# Substitutions in a nanobody against a RelE/ParE family toxin

The target is a type II toxin-antitoxin system RelE/ParE family toxin from Bacteria candidate phyla.

Target sequence: MHFTFSESASRDVKKLPKNIQKRLRTKLRHCQSAAEPLSFGKRLSKHQVATHRFRVGAYRLLVKQTGQELRILRVRHRKDVYKT

Starting nanobody, numbered sequentially along the chain: EVQLVESGGGLVEAGGSLRLSCVASGLTSSLKVEAWFRQVPGQEREFVSHIYVNFGFPYYADSVKGRFTISRDNAKNAMYLQMNELKPDDTAVYYCAARRRPTTSLGSAKAYEFWGQGTQVTVSS

The two are predicted to dock like this:
């Protein structure tokens, strides 16, 4: 399995502080190389688009799995995930 | 409008190392993903590795993971492939490739818009 980034997720990552980008990159490489990459995330049964949610420190990643691809849709601070 | 030029290929003994370079020129600011592919005559191009240009996030084919390292120098618009522990099966023409938008099929040659001319890597036993 491998991670890819949507246009929105790419913009989200670009806005993050450099040290947070480094932590994100390191964690994603670890997850991607693991025997069961999905075990690092939580399955979402009722989300209309995303299938999983991953956590990196205080940040949440909305992910859509399609086959062997883990497409990161958004990257947000956990306090921002529940804002409407 | 985007041009890619590979260099650094050559002949090396098994177990040896090579470093490939790919320099991009032209309208390069729009590039989002860059990749390495390789091809043996009579076969389709095989995915080797890709990297997200700005984020620096790499991905590797299983056949090269742990031996090859992709990196990028954004100031030089250059991408590199450090190839260690080379095997005769690594013998191929190596191509760099690039695309302007993120996509879901980054392991497919069809996903890439721009290609270099290739550099030969030959690993002798």
């Amino acid at each position: 399995m491998h991670f890819t980034f949507s246009e929105s997720a790419s913009r989200d990552v670009k806005k993050l502080p450099k040290n947070i980008q480094k932590r994100l990159r390191t964690k994603l490489r670890h997850c991607q190389s693991a025997a069961e990459p999905l075990s690092f995330g939580k399955r979402l049964s009722k989300h209309q688009v995303a299938t999983h949610r991953f956590r990196v420190g205080a940040y949440r990643l909305l992910v859509k799995q399609t086959g062997q691809e883990l497409r990161i849709l958004r990257v947000r601070h956990r306090k921002d995930v529940y804002k409407t | 409008e985007v041009q890619l030029v590979e260099s650094g290929g050559g002949l090396v003994e098994a177990g040896g190392s090579l470093r490939l370079s790919c320099v991009a020129s032209g309208l390069t600011s729009s590039l989002k993903v860059e990749a390495w592919f390789r091809q043996v005559p009579g076969q389709e191009r095989e995915f080797v590795s890709h990297i997200y240009v700005n984020f620096g996030f790499p991905y590797y084919a299983d056949s090269v993971k742990g031996r090859f390292t992709i990196s990028r120098d954004n100031a030089k618009n250059a991408m590199y492939l450090q190839m260690n522990e080379l095997k005769p099966d690594d013998t191929a023409v190596y191509y760099c490739a690039a695309r302007r938008r993120p996509t879901t099929s980054l392991g497919s040659a069809k996903a890439y818009e721009f290609w270099g001319q290739g550099t030969q890597v030959t690993v002798s036993s």

Every structure and outcome here is a computed prediction, untested by experiment.

Step 1. The binder takes R100E and G107L in CDR3, where neither original residue holds a steady contact with the target. Introduce the pair and what you get is a predicted improvement in binding, making this the incumbent, the best design so far. L107 grazes target H2, E100 stays clear, and binder R101 now rests against target E7. Less positive charge may suit this basic target, though the substitutions are not tested separately.

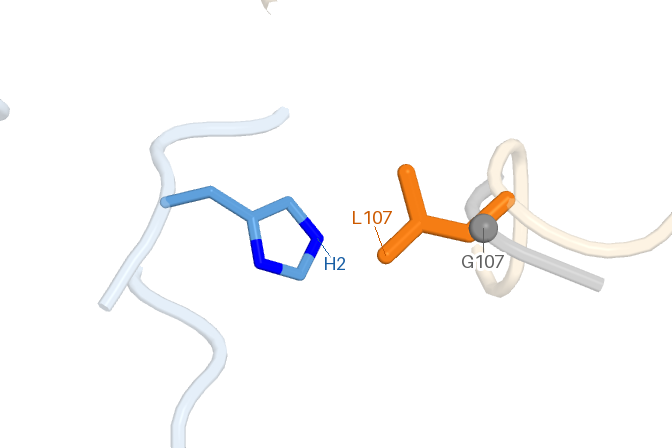
G107L beside target H2, with the old side chain in gray, the new one in orange and target residues in blue. Here and below, any dashes link polar atoms that lie close in one sampled model; the description keeps to bonds found in a majority of the models.

Step 2. P102Y and T103P replace CDR3 residues that only brush the target, P102 at F5, S6 and S10, and T103 at R71. The predicted effect on binding is strongly unfavorable. Y102 reaches target S10 and the P103 backbone hydrogen-bonds to target R71, but binder R101 and T104 lose their packing against target E7 and R71, respectively. Moving the proline may reshape the loop at its neighbors' expense.

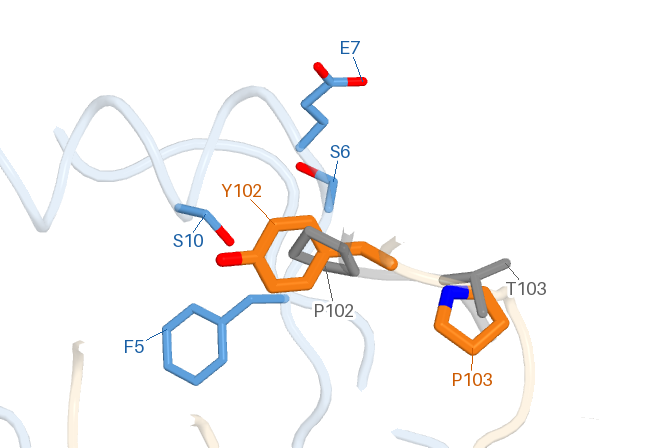
P102Y and T103P with target F5, S6, E7 and S10.

Step 3. F55I in CDR2 accompanies P102Y. Binder F55 lies against target F5, V13, Q21, L24, R25 and L28, while P102 makes only light contact. This variant is predicted to engage the target less strongly than the incumbent. I55 keeps F5, V13 and a backbone hydrogen bond to R25. Y102 meets target E7 and S10, and binder H50 bonds to target H2, but binder R101 loses its salt bridge to E7. The losses apparently outweigh the gains.

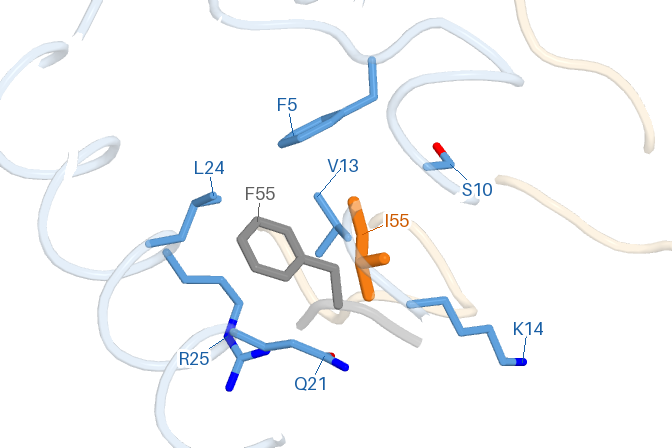
F55I among target F5, S10, V13, K14, Q21, L24 and R25.

Step 4. Next come L31Q, Y52K and L107S. Binder L31, in CDR1, sits against target S10 and R11, and L107 skims target H2. Y52, in CDR2, covers target T4 and F5 and hydrogen-bonds to the F5 backbone. Make these changes and predicted binding falls steeply, leaving no reliable placement of the binder. Trading leucines and an aromatic ring for polar side chains plausibly removes too much packing.

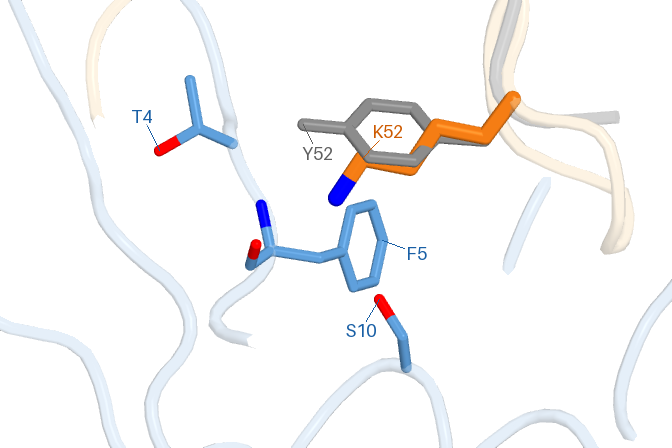
Y52K overlaid on the incumbent's pose, with target T4, F5 and S10.

Step 5. This step combines S30R, N54L, F55I and R101K. Binder S30 touches target K14, N54 brushes target Q21, F55 fills the patch around target F5, and R101 pairs with target E7. The computed effect on binding is unfavorable. L54 finds target S10 and K14, but R30 holds no steady contact, I55 covers less surface, and K101 hardly reaches E7. The broken salt bridge may again be part of the cost.

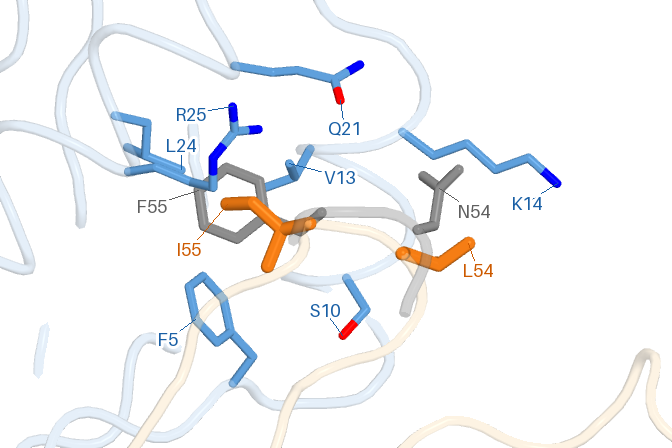
F55I and N54L with target F5, S10, V13, K14, Q21, L24 and R25.

Step 6. L31Y, F57V and P102I alter all three CDRs. Binder F57 spans target F3, F5, L28, R29 and Q32, L31 contacts target S10 and R11, and P102 lies loosely near target F5. The variant is expected to bind far less strongly than the incumbent, and its position is uncertain. Valine is probably too short to cover what F57 covers, though the other substitutions may contribute.

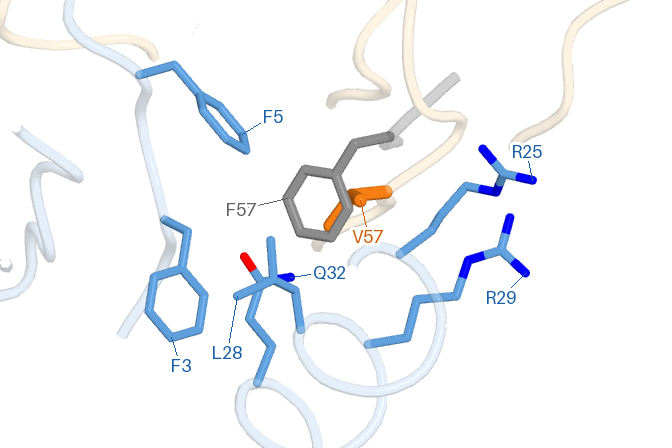
F57V with target F3, F5, R25, L28, R29 and Q32.

Step 7. P102Y is paired with S105G. Binder P102 skims target F5, S6 and S10, and S105 has no lasting contact. Introduce both and predicted binding declines. Y102 lies against target E7 and S10, and G105 grazes target E69. Binder Y52, F55 and R101 lose packing against target T4, L28 and E7, respectively, suggesting that the tyrosine disturbs the fit in this setting.

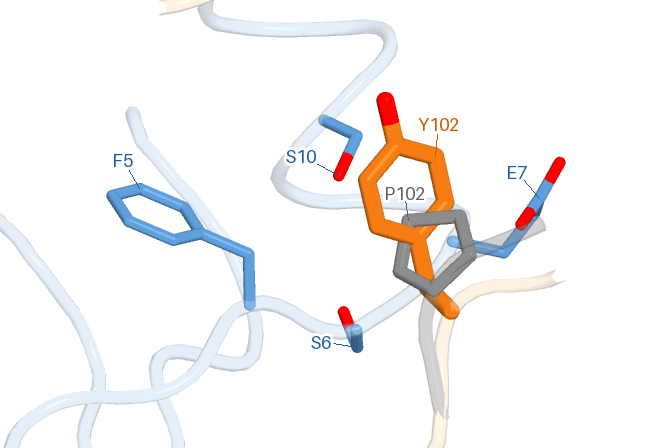
P102Y with target F5, S6, E7 and S10.

Step 8. The substitutions are F55N, P58E, R101H and T104E. Binder F55 occupies the hydrophobic patch, P58 leans on target R29, R101 pairs with target E7, and T104 contacts target E69 and R71. The modelled effect on binding is severely unfavorable, with no dependable pose. Asparagine is a poor match for a greasy surface, and E104 could repel target E69, but neither explanation is isolated.

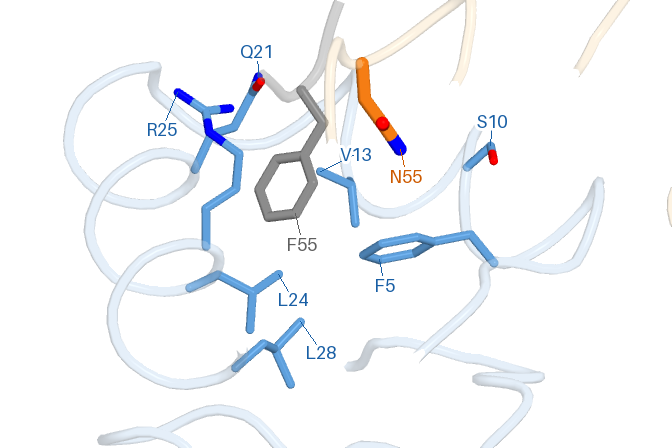
F55N with target F5, S10, V13, Q21, L24, R25 and L28.

Step 9. F55H and Y59L both fall in CDR2, where F55 reaches from target F5 to L28 and Y59 lies against target H2 and Q32. Predicted engagement is weaker than the incumbent's. H55 keeps F5 and V13 and hydrogen-bonds to target S10, while L59 only brushes Q32. Binder F57 loses target F3, R29 and Q32, so the loop seems to slip away from that edge.

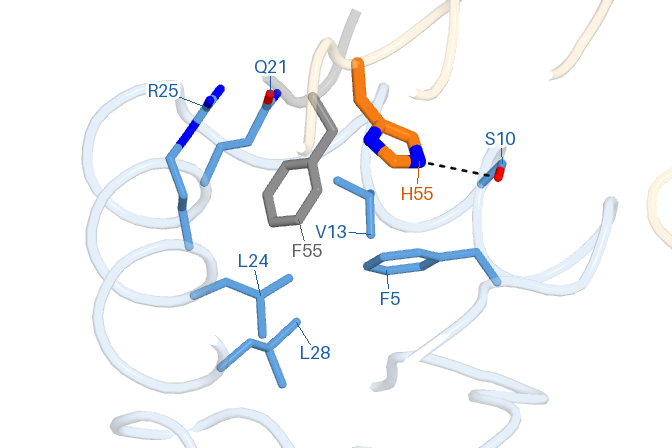
F55H with target F5, S10, V13, Q21, L24, R25 and L28.

Step 10. L31M, Y52F, F57N and R101I arrive together. Binder L31 touches target S10 and R11, Y52 and F57 both meet target F5, and R101 pairs with target E7. What you get is a large drop in predicted binding and no trustworthy pose. Removing a hydrogen-bonding hydroxyl, an aromatic ring and a salt-bridging charge at once probably leaves too little to anchor the binder.

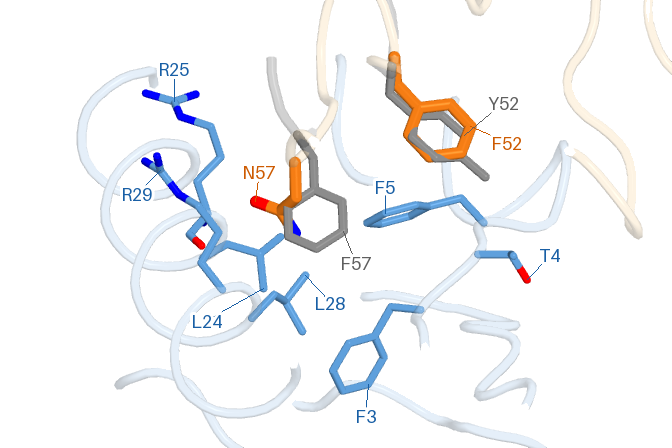
F57N and Y52F overlaid on the incumbent's pose, with target F3, T4, F5, L24, R25, L28 and R29.

Step 11. L31N, Y52W and Y59D replace the binder's partners for target S10 and R11, T4 and F5, and H2 and Q32, respectively. The predicted effect on binding is heavily unfavorable, and the binder cannot be placed with confidence. Tryptophan is unlikely to reproduce the tyrosine's hydrogen bond, and the smaller polar residues offer less packing.

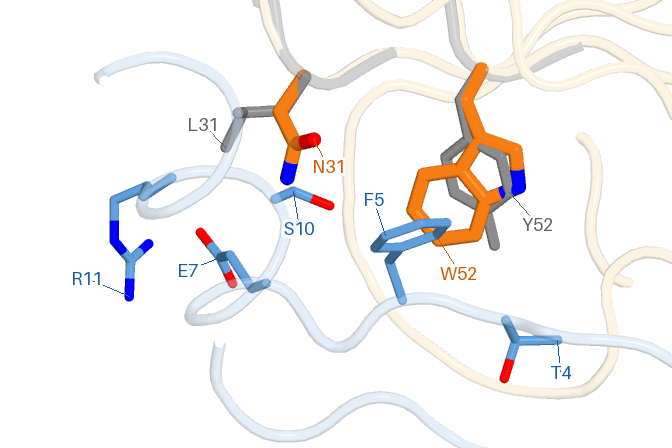
L31N and Y52W overlaid on the incumbent's pose, with target T4, F5, E7, S10 and R11.

Step 12. F55I and P102Y are joined by R99T in CDR3. Binder F55 covers the hydrophobic patch, P102 grazes target F5, S6 and S10, and R99 has no steady contact. The variant is predicted to engage the target far more strongly than the incumbent and replaces it. I55 meets target F5, V13 and K14. Y102 settles against target S6, E7 and S10, hydrogen-bonding to S10 and, through its backbone, to target R71. Only R99T distinguishes this from step 3, so it makes the difference in this combination. Since T99 has no steady contact either, it may act through loop shape or reduced positive charge.

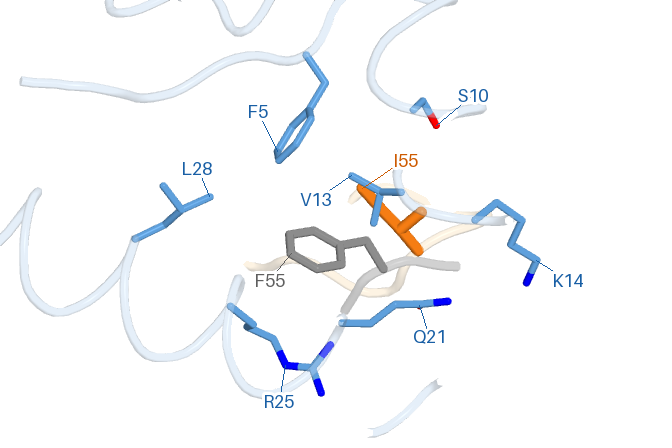
F55I with target F5, S10, V13, K14, Q21, R25 and L28.

Step 13. N54D, G56S, F57L and S105G go into the new incumbent. The binder's N54 backbone bonds to target K14, F57 contacts target F5, V13, L24, R25 and L28, and G56 and S105 skim target R25 and E69, respectively. Introduce the set and predicted binding declines sharply. D54 gains a salt bridge to K14 and the G105 backbone bonds to E69, while L57 touches F5, L28 and R29. Losing the ring or the flexibility of G56 may matter, but the contacts hardly explain so large a fall.

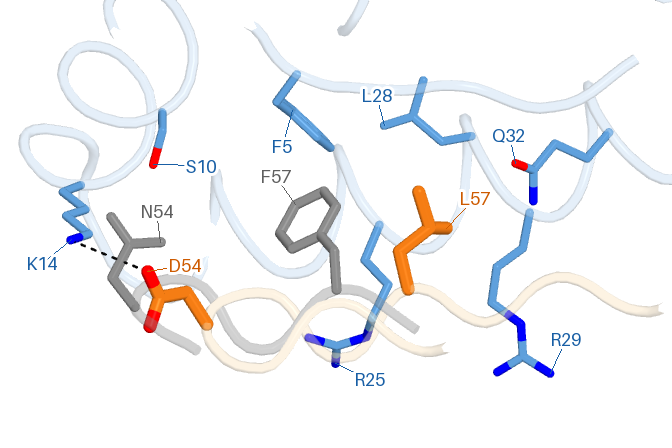
F57L and N54D with target F5, S10, K14, R25, L28, R29 and Q32.

Step 14. N54Q and F57S change the binder residue whose backbone bonds to target K14 and the ring lying between target F5 and L28. The computed effect on binding is very unfavorable, and no convincing pose emerges. A small, polar serine probably leaves that hydrophobic surface uncovered, although N54Q may share responsibility.

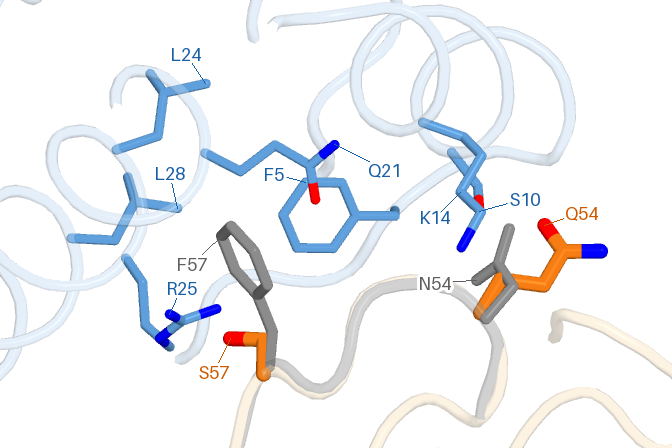
F57S and N54Q overlaid on the incumbent's pose, with target F5, S10, K14, Q21, L24, R25 and L28.

Step 15. The substitutions are N54W, P58D, T103P and S105G. Binder N54 bonds to target K14, P58 rests on target R25, and T103 and S105 brush target R71 and E69. This variant is expected to bind more strongly than the incumbent and takes its place. W54 spreads across target F5, S10, V13 and K14, as I55 gives up the last two. D58 forms a salt bridge with target R29 and a backbone bond to target Q32, while the P103 and G105 backbones bond to R71 and E69. Broader packing and complementary charge plausibly both help, but no substitution earns the credit alone.

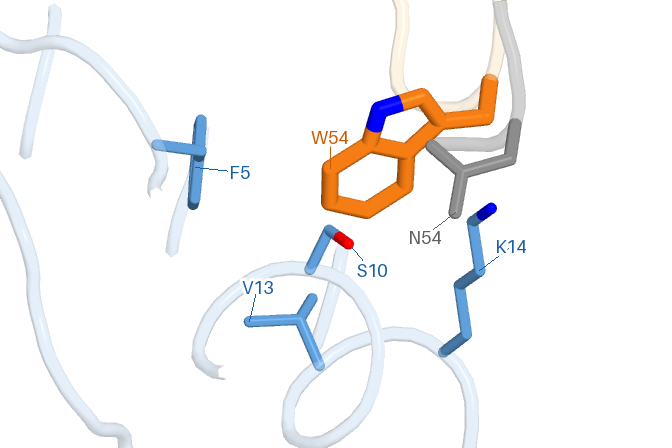
N54W with target F5, S10, V13 and K14.

Step 16. Y52F and D58W replace the binder's tyrosine that bonds to the target F5 backbone and its aspartate that pairs with target R29. Make both changes and predicted binding declines. F52 still covers target T4 and F5, and W58 lies against R29, but the hydrogen bonds and salt bridge are gone. Binder W54 also loses target F5, S10 and V13, suggesting that those polar links help hold CDR2 in place.

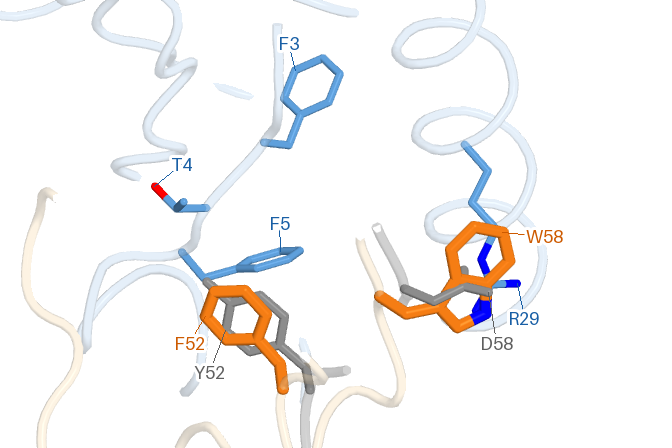
Y52F and D58W with target F3, T4, F5 and R29.

Step 17. I55L, F57M and D58T all sit in CDR2. I55 contacts target F5, Q21 and R25, F57 stretches from target F3 to Q32, and D58 pairs with target R29. The predicted effect on binding is unfavorable. M57 misses F3 and Q32, and T58 keeps the backbone bond to Q32 without the salt bridge. L55 meets target F5, S10 and V13 just as binder W54 loses them, so the neighbors may compete for space.

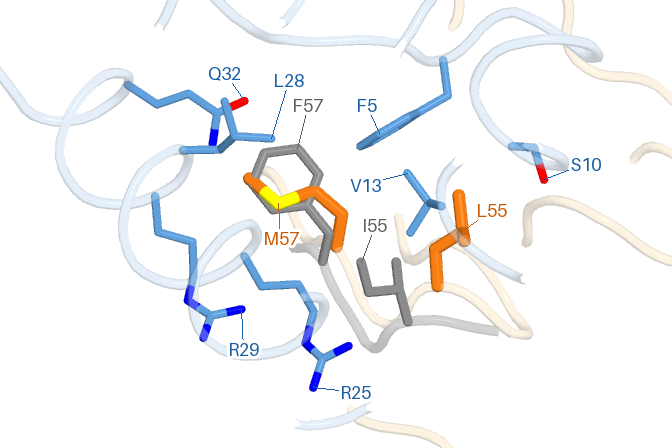
F57M and I55L with target F5, S10, V13, R25, L28, R29 and Q32.

The best design overall comes from step 15 and carries N54W, F55I, P58D, R99T, R100E, P102Y, T103P, S105G and G107L. It is predicted to bind far better than the starting nanobody, with a confidently modelled interface.

Final sequence: EVQLVESGGGLVEAGGSLRLSCVASGLTSSLKVEAWFRQVPGQEREFVSHIYVWIGFDYYADSVKGRFTISRDNAKNAMYLQMNELKPDDTAVYYCAATERYPTGLLSAKAYEFWGQGTQVTVSS

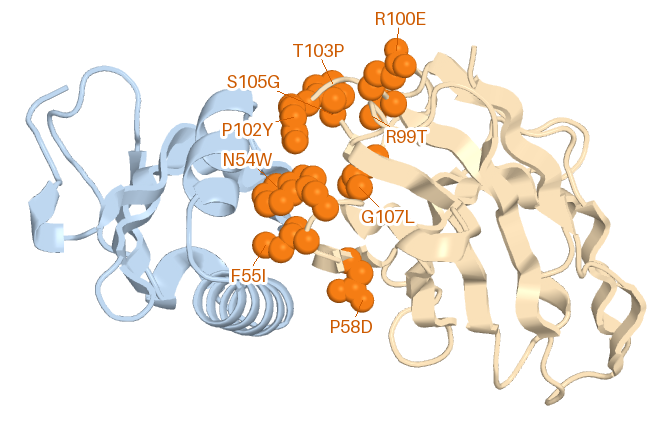
The final complex, with the target in pale blue, the binder in pale orange and side chains that differ from the start as orange spheres.

The predictions favor a binder whose CDR2 surrounds target F5 with large hydrophobic side chains: W54 toward target V13 and K14, I55 beside it, and F57 across target F3 and L28. Binder Y52 supplies packing and a hydroxyl for the F5 backbone, Y59 covers target H2 and Q32, and an acidic residue at 58 complements target R29. In CDR3, they favor tyrosine at 102 against target S6, E7 and S10, provided it comes with R99T, along with P103 and G105, whose backbones bond to target R71 and E69.

They argue against shrinking F57 or putting polar residues at binder positions 55 and 57. Every variant replacing binder L31, Y52, F57 or Y59 is predicted to bind worse, though always with other substitutions present. Context matters too, since a residue with no steady target contact can decide whether changes at the interface pay off.